# Mutating a nanobody against an Ltp family lipoprotein

The target is an Ltp family lipoprotein from the Terrabacteria group.

Target sequence: MANLPTEYKSALNKAYAYSEKMAMSKMGLYNQLTSEYGEKFSPEAAQYAIDNVKADWNSNTLIKARKYQDSMSMSPEAIRDQLTSEYGEKFTQEEADYAIQNLN

Starting nanobody, numbered sequentially along the chain: QVQLQESGGGLVQAGGSLRLSCAASGSDFPINIMGWYRQAPGKQRELVAVILREHINYADSVKGRFTISRDNAKNTVYLQMDSLRPEDTAVYYCNAQQFGPVIREYWGQGTQVTVSS

The predicted pose of the binder on its target:
Amino acid sequence: MANLPTEYKSALNKAYAYSEKMAMSKMGLYNQLTSEYGEKFSPEAAQYAIDNVKADWNSNTLIKARKYQDSMSMSPEAIRDQLTSEYGEKFTQEEADYAIQNLN
Amino acid sequence: QVQLQESGGGLVQAGGSLRLSCAASGSDFPINIMGWYRQAPGKQRELVAVILREHINYADSVKGRFTISRDNAKNTVYLQMDSLRPEDTAVYYCNAQQFGPVIREYWGQGTQVTVSS
């Protein structure tokens, strides 16, 4: 492959930042990168970024689950709902299962 | 962007009541989570109460004394604080989170609540 377009590099850099700082889900990250209210990357650059970011999605889900438990005293069942909701974090069901199994 | 305006704090004697309000303005999307946190001098910020969709959660220390409610039409969250104790003295912060096209979190500037013995 020839040189990677600068937009793709920028999108990937942002993907690492959002994943590490905000423990985002893959779908949440894609939306953050493409949205006119977010970073406004092209769909192609955002897709490249989510395909290439070396994120641990299970770890991100667990981090969020622990935050909900610690910061909001939420039950595991309420946390599962918030983690997988299209109006919430948008993690997969499998990621939420991992997080709930590893909560204290 | 969303701006949070807290009101209702002040000085009150133990056993008294206060009602805090937090109005969110400038929101371009529904606000999914609203809540109250507090911080006393020398302590970490702690949960007081939070409301999201179908769930309400309280810190154990305020259960039965504080009631959170929300007016979705006004994007306003309330905290009714009854049977106040000196231990409730803190700066109370409003918090809001959006899960729309992007994820955003907002904090208010805080309102002082002082409960004298």

All structures and binding outcomes here are computer predictions, not measurements.

## Step 1: N57Q/F99R

Does N57Q/F99R leave predicted binding unchanged?

Result: No, it falls sharply.

In the starting binder, N57 in CDR2 rests against target S73, while F99 in CDR3 lies on the target's Y87, G88 and E89 loop. The variant has no reliable docked structure, so its contacts are unknown and neither mutation can be singled out. Both are dropped.

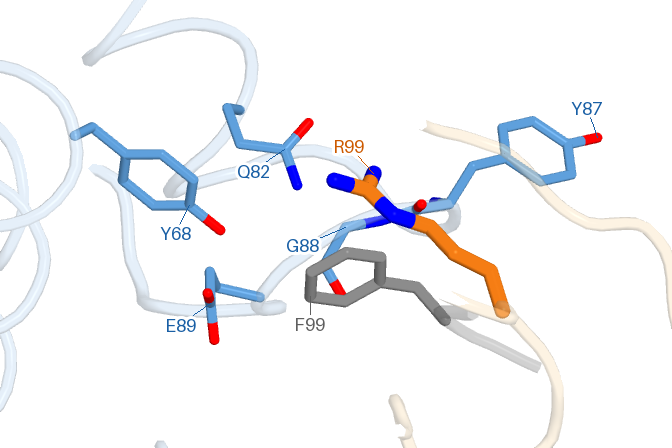
F99R laid onto the earlier pose near target Y87, G88 and E89, with the old side chain gray, the new one orange and target residues blue. The close-ups each come from a single predicted structure, whose polar contacts are dashed; the discussion ignores those that don't recur across predictions.

## Step 2: F99R

What's the predicted effect of F99R alone?

Result: Strongly negative.

Again the complex cannot be placed with confidence, so F99R is damaging even without N57Q. A flat ring probably suits the backbone exposed at target G88 better than a flexible, charged chain does, despite the acidic E89 next door. The starting design stays.

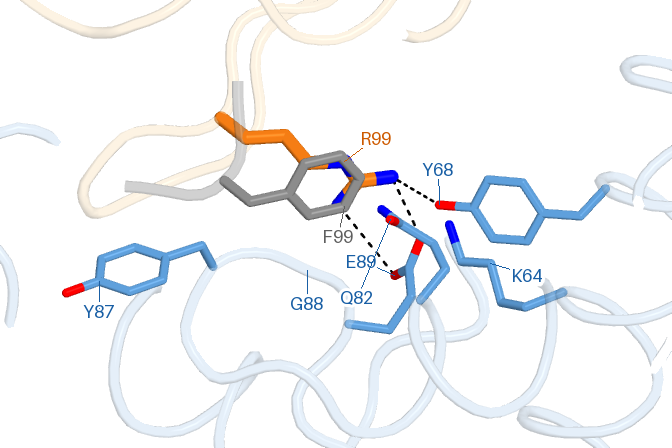
F99R beside target Y68, Y87, G88 and E89.

## Step 3: L52Y/I103Q

How does L52Y/I103Q affect complex formation?

Result: Complex formation is predicted to be favoured.

In CDR2, L52 touches target M74 and Q82, whereas Y52 sits against M72 and Q82 and hydrogen bonds to the latter. In CDR3, Q103 keeps the isoleucine's contact with target M24 and backbone hydrogen bond to Q32, and its amide adds bonds to K64 and E89.

Nearby, binder N57 gains bonds to the target backbone, while binder Y37 loses one. Both new side chains combine packing with polar contacts, which may explain the gain, though the credit cannot be divided. This becomes the best design so far.

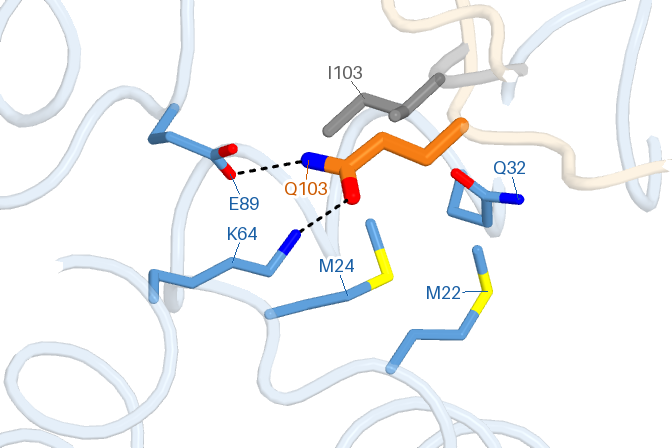
I103Q among target M24, Q32, K64 and E89.

## Step 4: D28Y

How does D28Y change binding?

Result: It leaves predicted binding about as is.

In the best design so far, D28 in CDR1 leans on target Y37, and the tyrosine does the same. An aromatic ring seems to offer no advantage here, and the mutation is not kept.

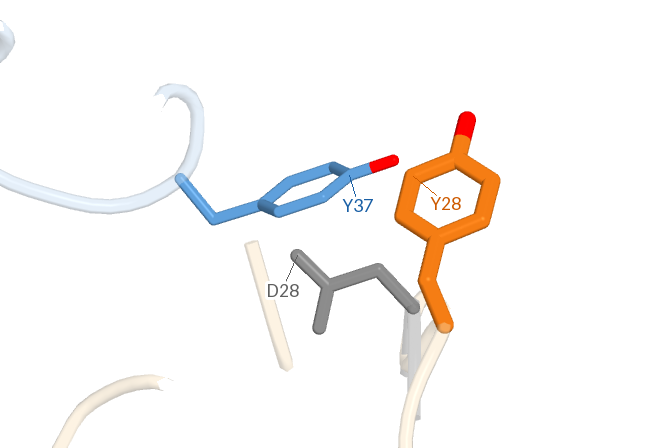
D28Y next to target Y37.

## Step 5: F29V/N57R

Does F29V/N57R leave predicted binding unchanged?

Result: No, it drops steeply.

F29 in CDR1 sits against target Y37, and binder N57 hydrogen bonds to target S73 and the backbone of D70 and S71. The variant yields no trustworthy pose. Valine may be too short to replace the ring, or arginine too long for the asparagine's close bonds. Neither is carried forward.

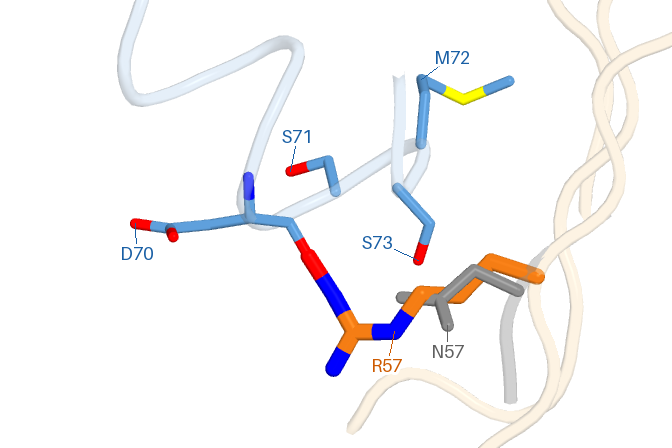
N57R alongside target D70, S71, M72 and S73.

## Step 6: Y52S/P101A

What's the predicted effect of Y52S/P101A?

Result: Negative.

Binder Y52 covers target M72 and bonds to Q82, but serine only grazes Q82. In CDR3, alanine gives up the proline's packing against target Y37 and makes a backbone hydrogen bond to S35. Other hydrogen bonds come and go, but the plausible cost is lost packing at one or both positions. Y52 and P101 stay.

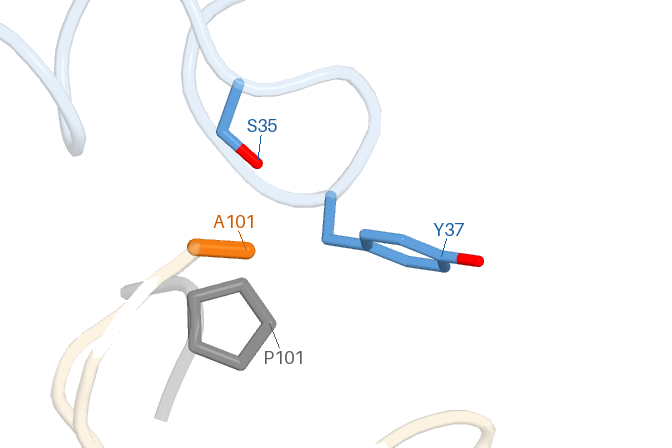
P101A near target S35 and Y37.

## Step 7: Y52F/F99Y

How does Y52F/F99Y affect complex formation?

Result: It is predicted to be essentially unaffected.

One binder ring loses a hydroxyl and another gains one. F52 can no longer hydrogen bond to target Q82, but it nestles against M72, M74 and Q82. Y99 remains on target G88 and adds bonds to Y68 and E89. The rings may matter more than the hydroxyls, or the two changes may cancel. The pair is not adopted.

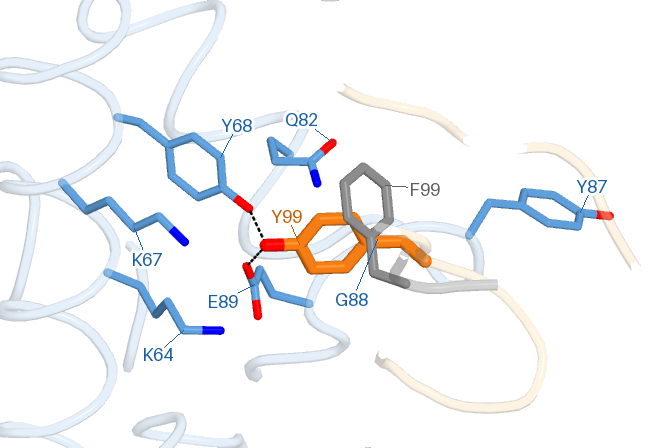
F99Y with target Y68, G88 and E89 close by.

## Step 8: Q97Y/V102Y

How does Q97Y/V102Y change binding?

Result: It erodes predicted binding.

Both positions are in CDR3. Q97 hydrogen bonds to target K67, whereas Y97 merely brushes M22 and K64. Y102 keeps the valine's contacts with target Q32 and Y37, extends to S35 and G38, and bonds to Y18. The lost K67 bond or the added bulk may outweigh those new contacts. Both mutations are discarded.

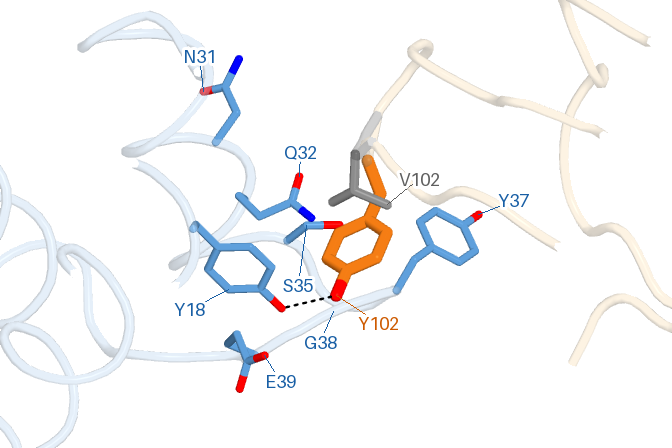
V102Y surrounded by target Y18, Q32, S35, Y37 and G38.

## Step 9: F29D/F99S

Does F29D/F99S leave predicted binding unchanged?

Result: No, it goes down a long way.

The binder loses the rings that rest on target Y37 and G88, and no dependable complex emerges. Small polar side chains probably cannot cover these surfaces, although their separate effects are unknown. Both phenylalanines remain.

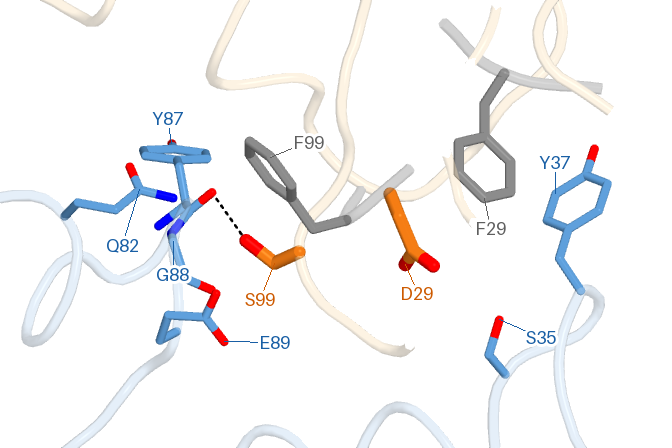
F99S and F29D, with target Y37, Y87, G88 and E89.

## Step 10: I33P

What's the predicted effect of I33P?

Result: Strongly negative.

I33 in CDR1 presses against target M72, a natural hydrophobic pairing. With proline, the binder's placement becomes uncertain. Proline has less reach and restricts the backbone, so it may disturb both that contact and the loop's shape. I33 is retained.

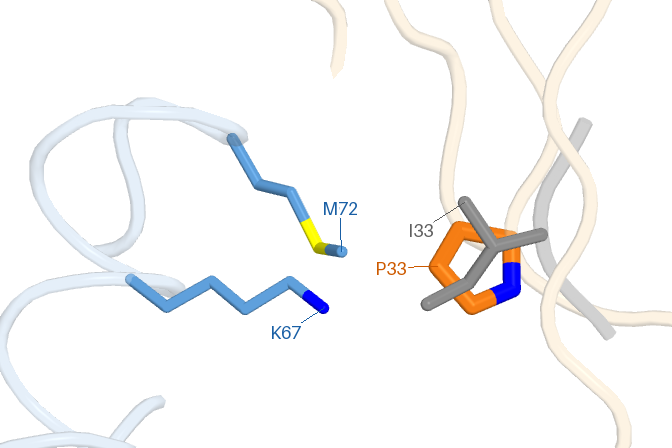
I33P near target K67 and M72.

## Step 11: H55R

How does H55R affect complex formation?

Result: Complex formation is predicted to be favoured.

H55 in CDR2 touches target M74. The longer arginine lies along A78 and forms a salt bridge with D81, both in a target helix. Target Q82 now hydrogen bonds to binder R53 instead of Y52, and in the binder framework, Y37 regains its bond to the backbone of target S71.

The new charge pair is the likeliest reason for the gain, perhaps helped by those shifts. H55R joins L52Y/I103Q in the best design so far.

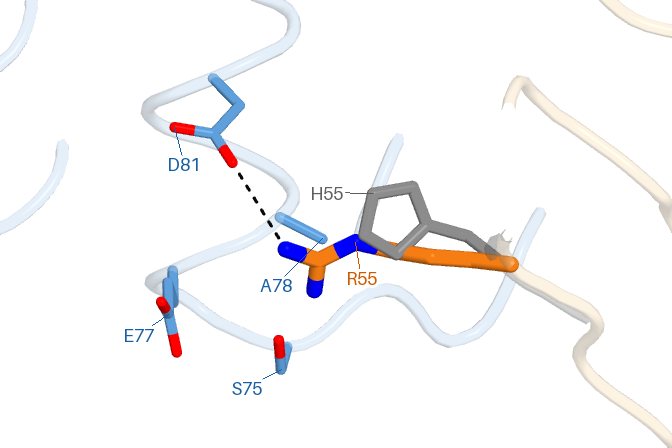
H55R near target E77, A78 and D81, with the old binder laid onto the new pose.

## Step 12: D28T

How does D28T change binding?

Result: Predicted binding stays much the same.

Threonine makes only glancing contact with target Y37, where the aspartate rests against it. With aspartate, tyrosine and threonine all faring alike, binder position 28 appears to contribute little. D28 stays.

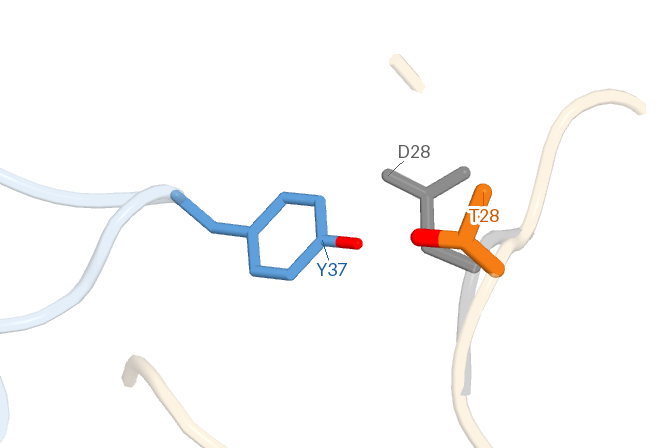
D28T beside target Y37.

## Step 13: I33R

Does I33R leave predicted binding unchanged?

Result: No, it decreases dramatically.

As with proline, no convincing pose is found. Arginine would put a long, charged side chain where binder I33 meets the nonpolar target M72. Together, the two substitutions suggest a need for a well-fitting hydrophobic residue here. The mutation is dropped.

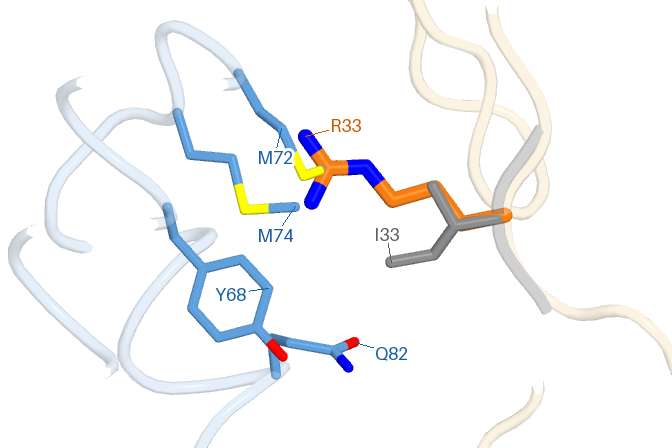
I33R laid onto the earlier pose, near target Y68, M72, M74 and Q82.

## Step 14: G100Y

What's the predicted effect of G100Y?

Result: Positive.

G100 in CDR3 only skims target K90, and the tyrosine makes no consistent target contact at all. Elsewhere, binder R53 gains a hydrogen bond to target S85, and the backbone of binder P101 bonds to target N31. Binder D28 leaves target Y37, and binder F99 loses a backbone bond to target K90.

Direct contacts don't explain the gain, though replacing a flexible glycine may steady the loop. G100Y is added to the best design so far.

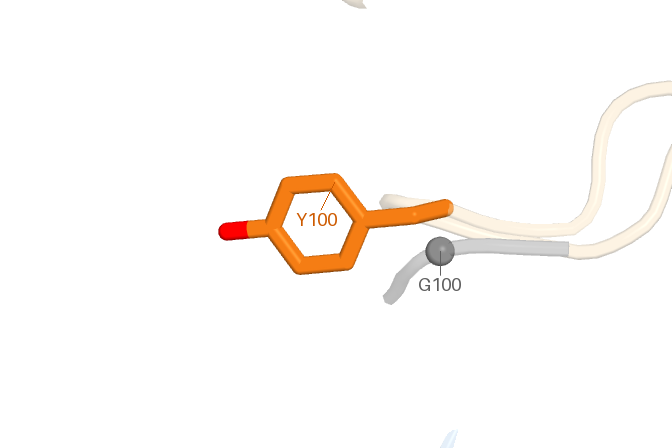
G100Y, with no target residue close enough to draw.

## Step 15: Q103T

How does Q103T affect complex formation?

Result: It is predicted to make little difference.

Threonine touches target M22 in place of M24 and preserves the backbone hydrogen bond to Q32. By this stage, binder Q103 no longer shows its bonds to target K64 and E89. Isoleucine, glutamine and threonine all keep the Q32 bond, so the backbone may matter more than the side chain. Q103 stays.

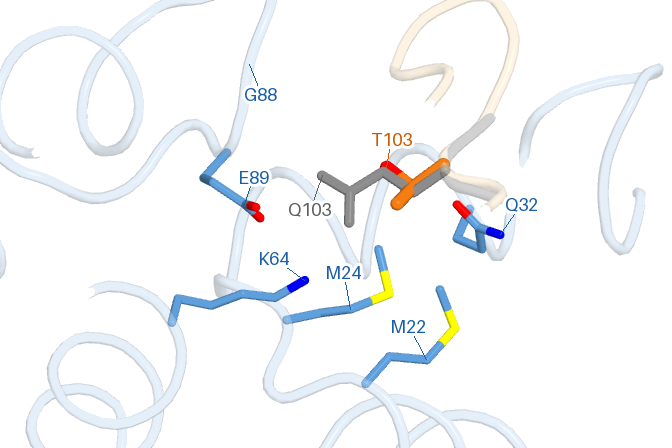
Q103T near target M22, M24 and Q32.

## Step 16: F99Y/R104S

How does F99Y/R104S change binding?

Result: It weakens predicted binding.

Binder Y99 keeps the ring on target G88 and E89 and again bonds to Y68 and E89. Further along CDR3, R104 hydrogen bonds to the backbone of target Y37, while the short serine finds no lasting partner. Binder Y52 also slips off target M72, as binder Q97 moves onto it.

Since F99Y is tolerated in step 7, R104S is the likelier cause, but neither is tested alone. Neither is kept.

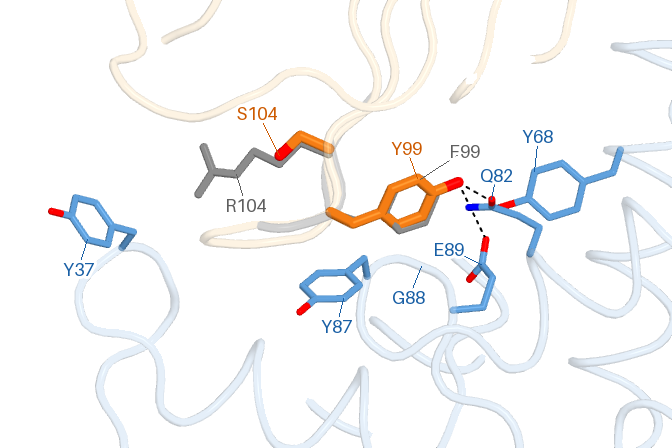
F99Y/R104S with target Y37, Y68, G88 and E89.

## What this target wants

The best design overall comes from step 14 and carries L52Y/H55R/G100Y/I103Q. It is predicted to bind far better than the start, with a confidently modelled interface.

Final sequence: QVQLQESGGGLVQAGGSLRLSCAASGSDFPINIMGWYRQAPGKQRELVAVIYRERINYADSVKGRFTISRDNAKNTVYLQMDSLRPEDTAVYYCNAQQFYPVQREYWGQGTQVTVSS

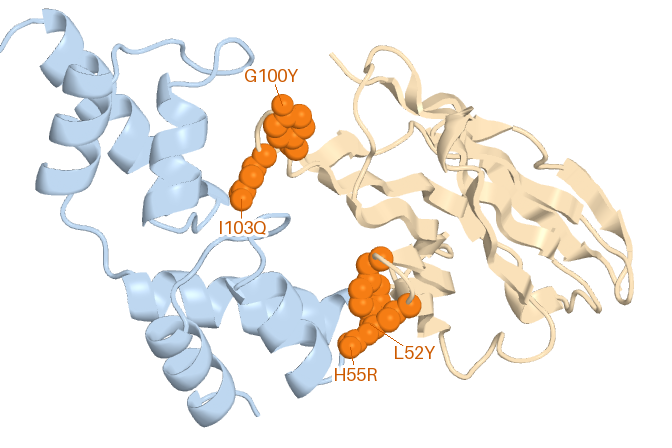
The final complex, with the target pale blue, the binder pale orange and side chains that differ from the start as orange spheres.

The predictions favour hydrophobic cover for target M72, supplied by binder I33, L47, V50 and Y52. Isoleucine is preferred to proline or arginine at 33, and a ring appears to suit 52. Binder position 99 also seems to need an aromatic ring, lying on target G88 and E89. Target Y37 is covered by binder F29, P101 and V102, though these are only tested in paired mutations.

Around that packing, the predictions favour well-placed polar groups, most clearly an arginine at binder position 55 that reaches target D81. The modelled interface also pairs binder R53 with target Q82 and S85, and binder E105 with target K67. Binder N57 and R104 bond to the target backbone, and the backbone of binder position 103 bonds to target Q32. Tyrosine is preferred to glycine at binder position 100, apparently for indirect reasons, while positions 28 and 103 allow some variety.

The predictions argue against arginine at binder positions 33 and 99, and proline at 33. More tentatively, they disfavour shrinking F29, Y52, F99, P101 or R104, lengthening N57, or placing tyrosines at both 97 and 102.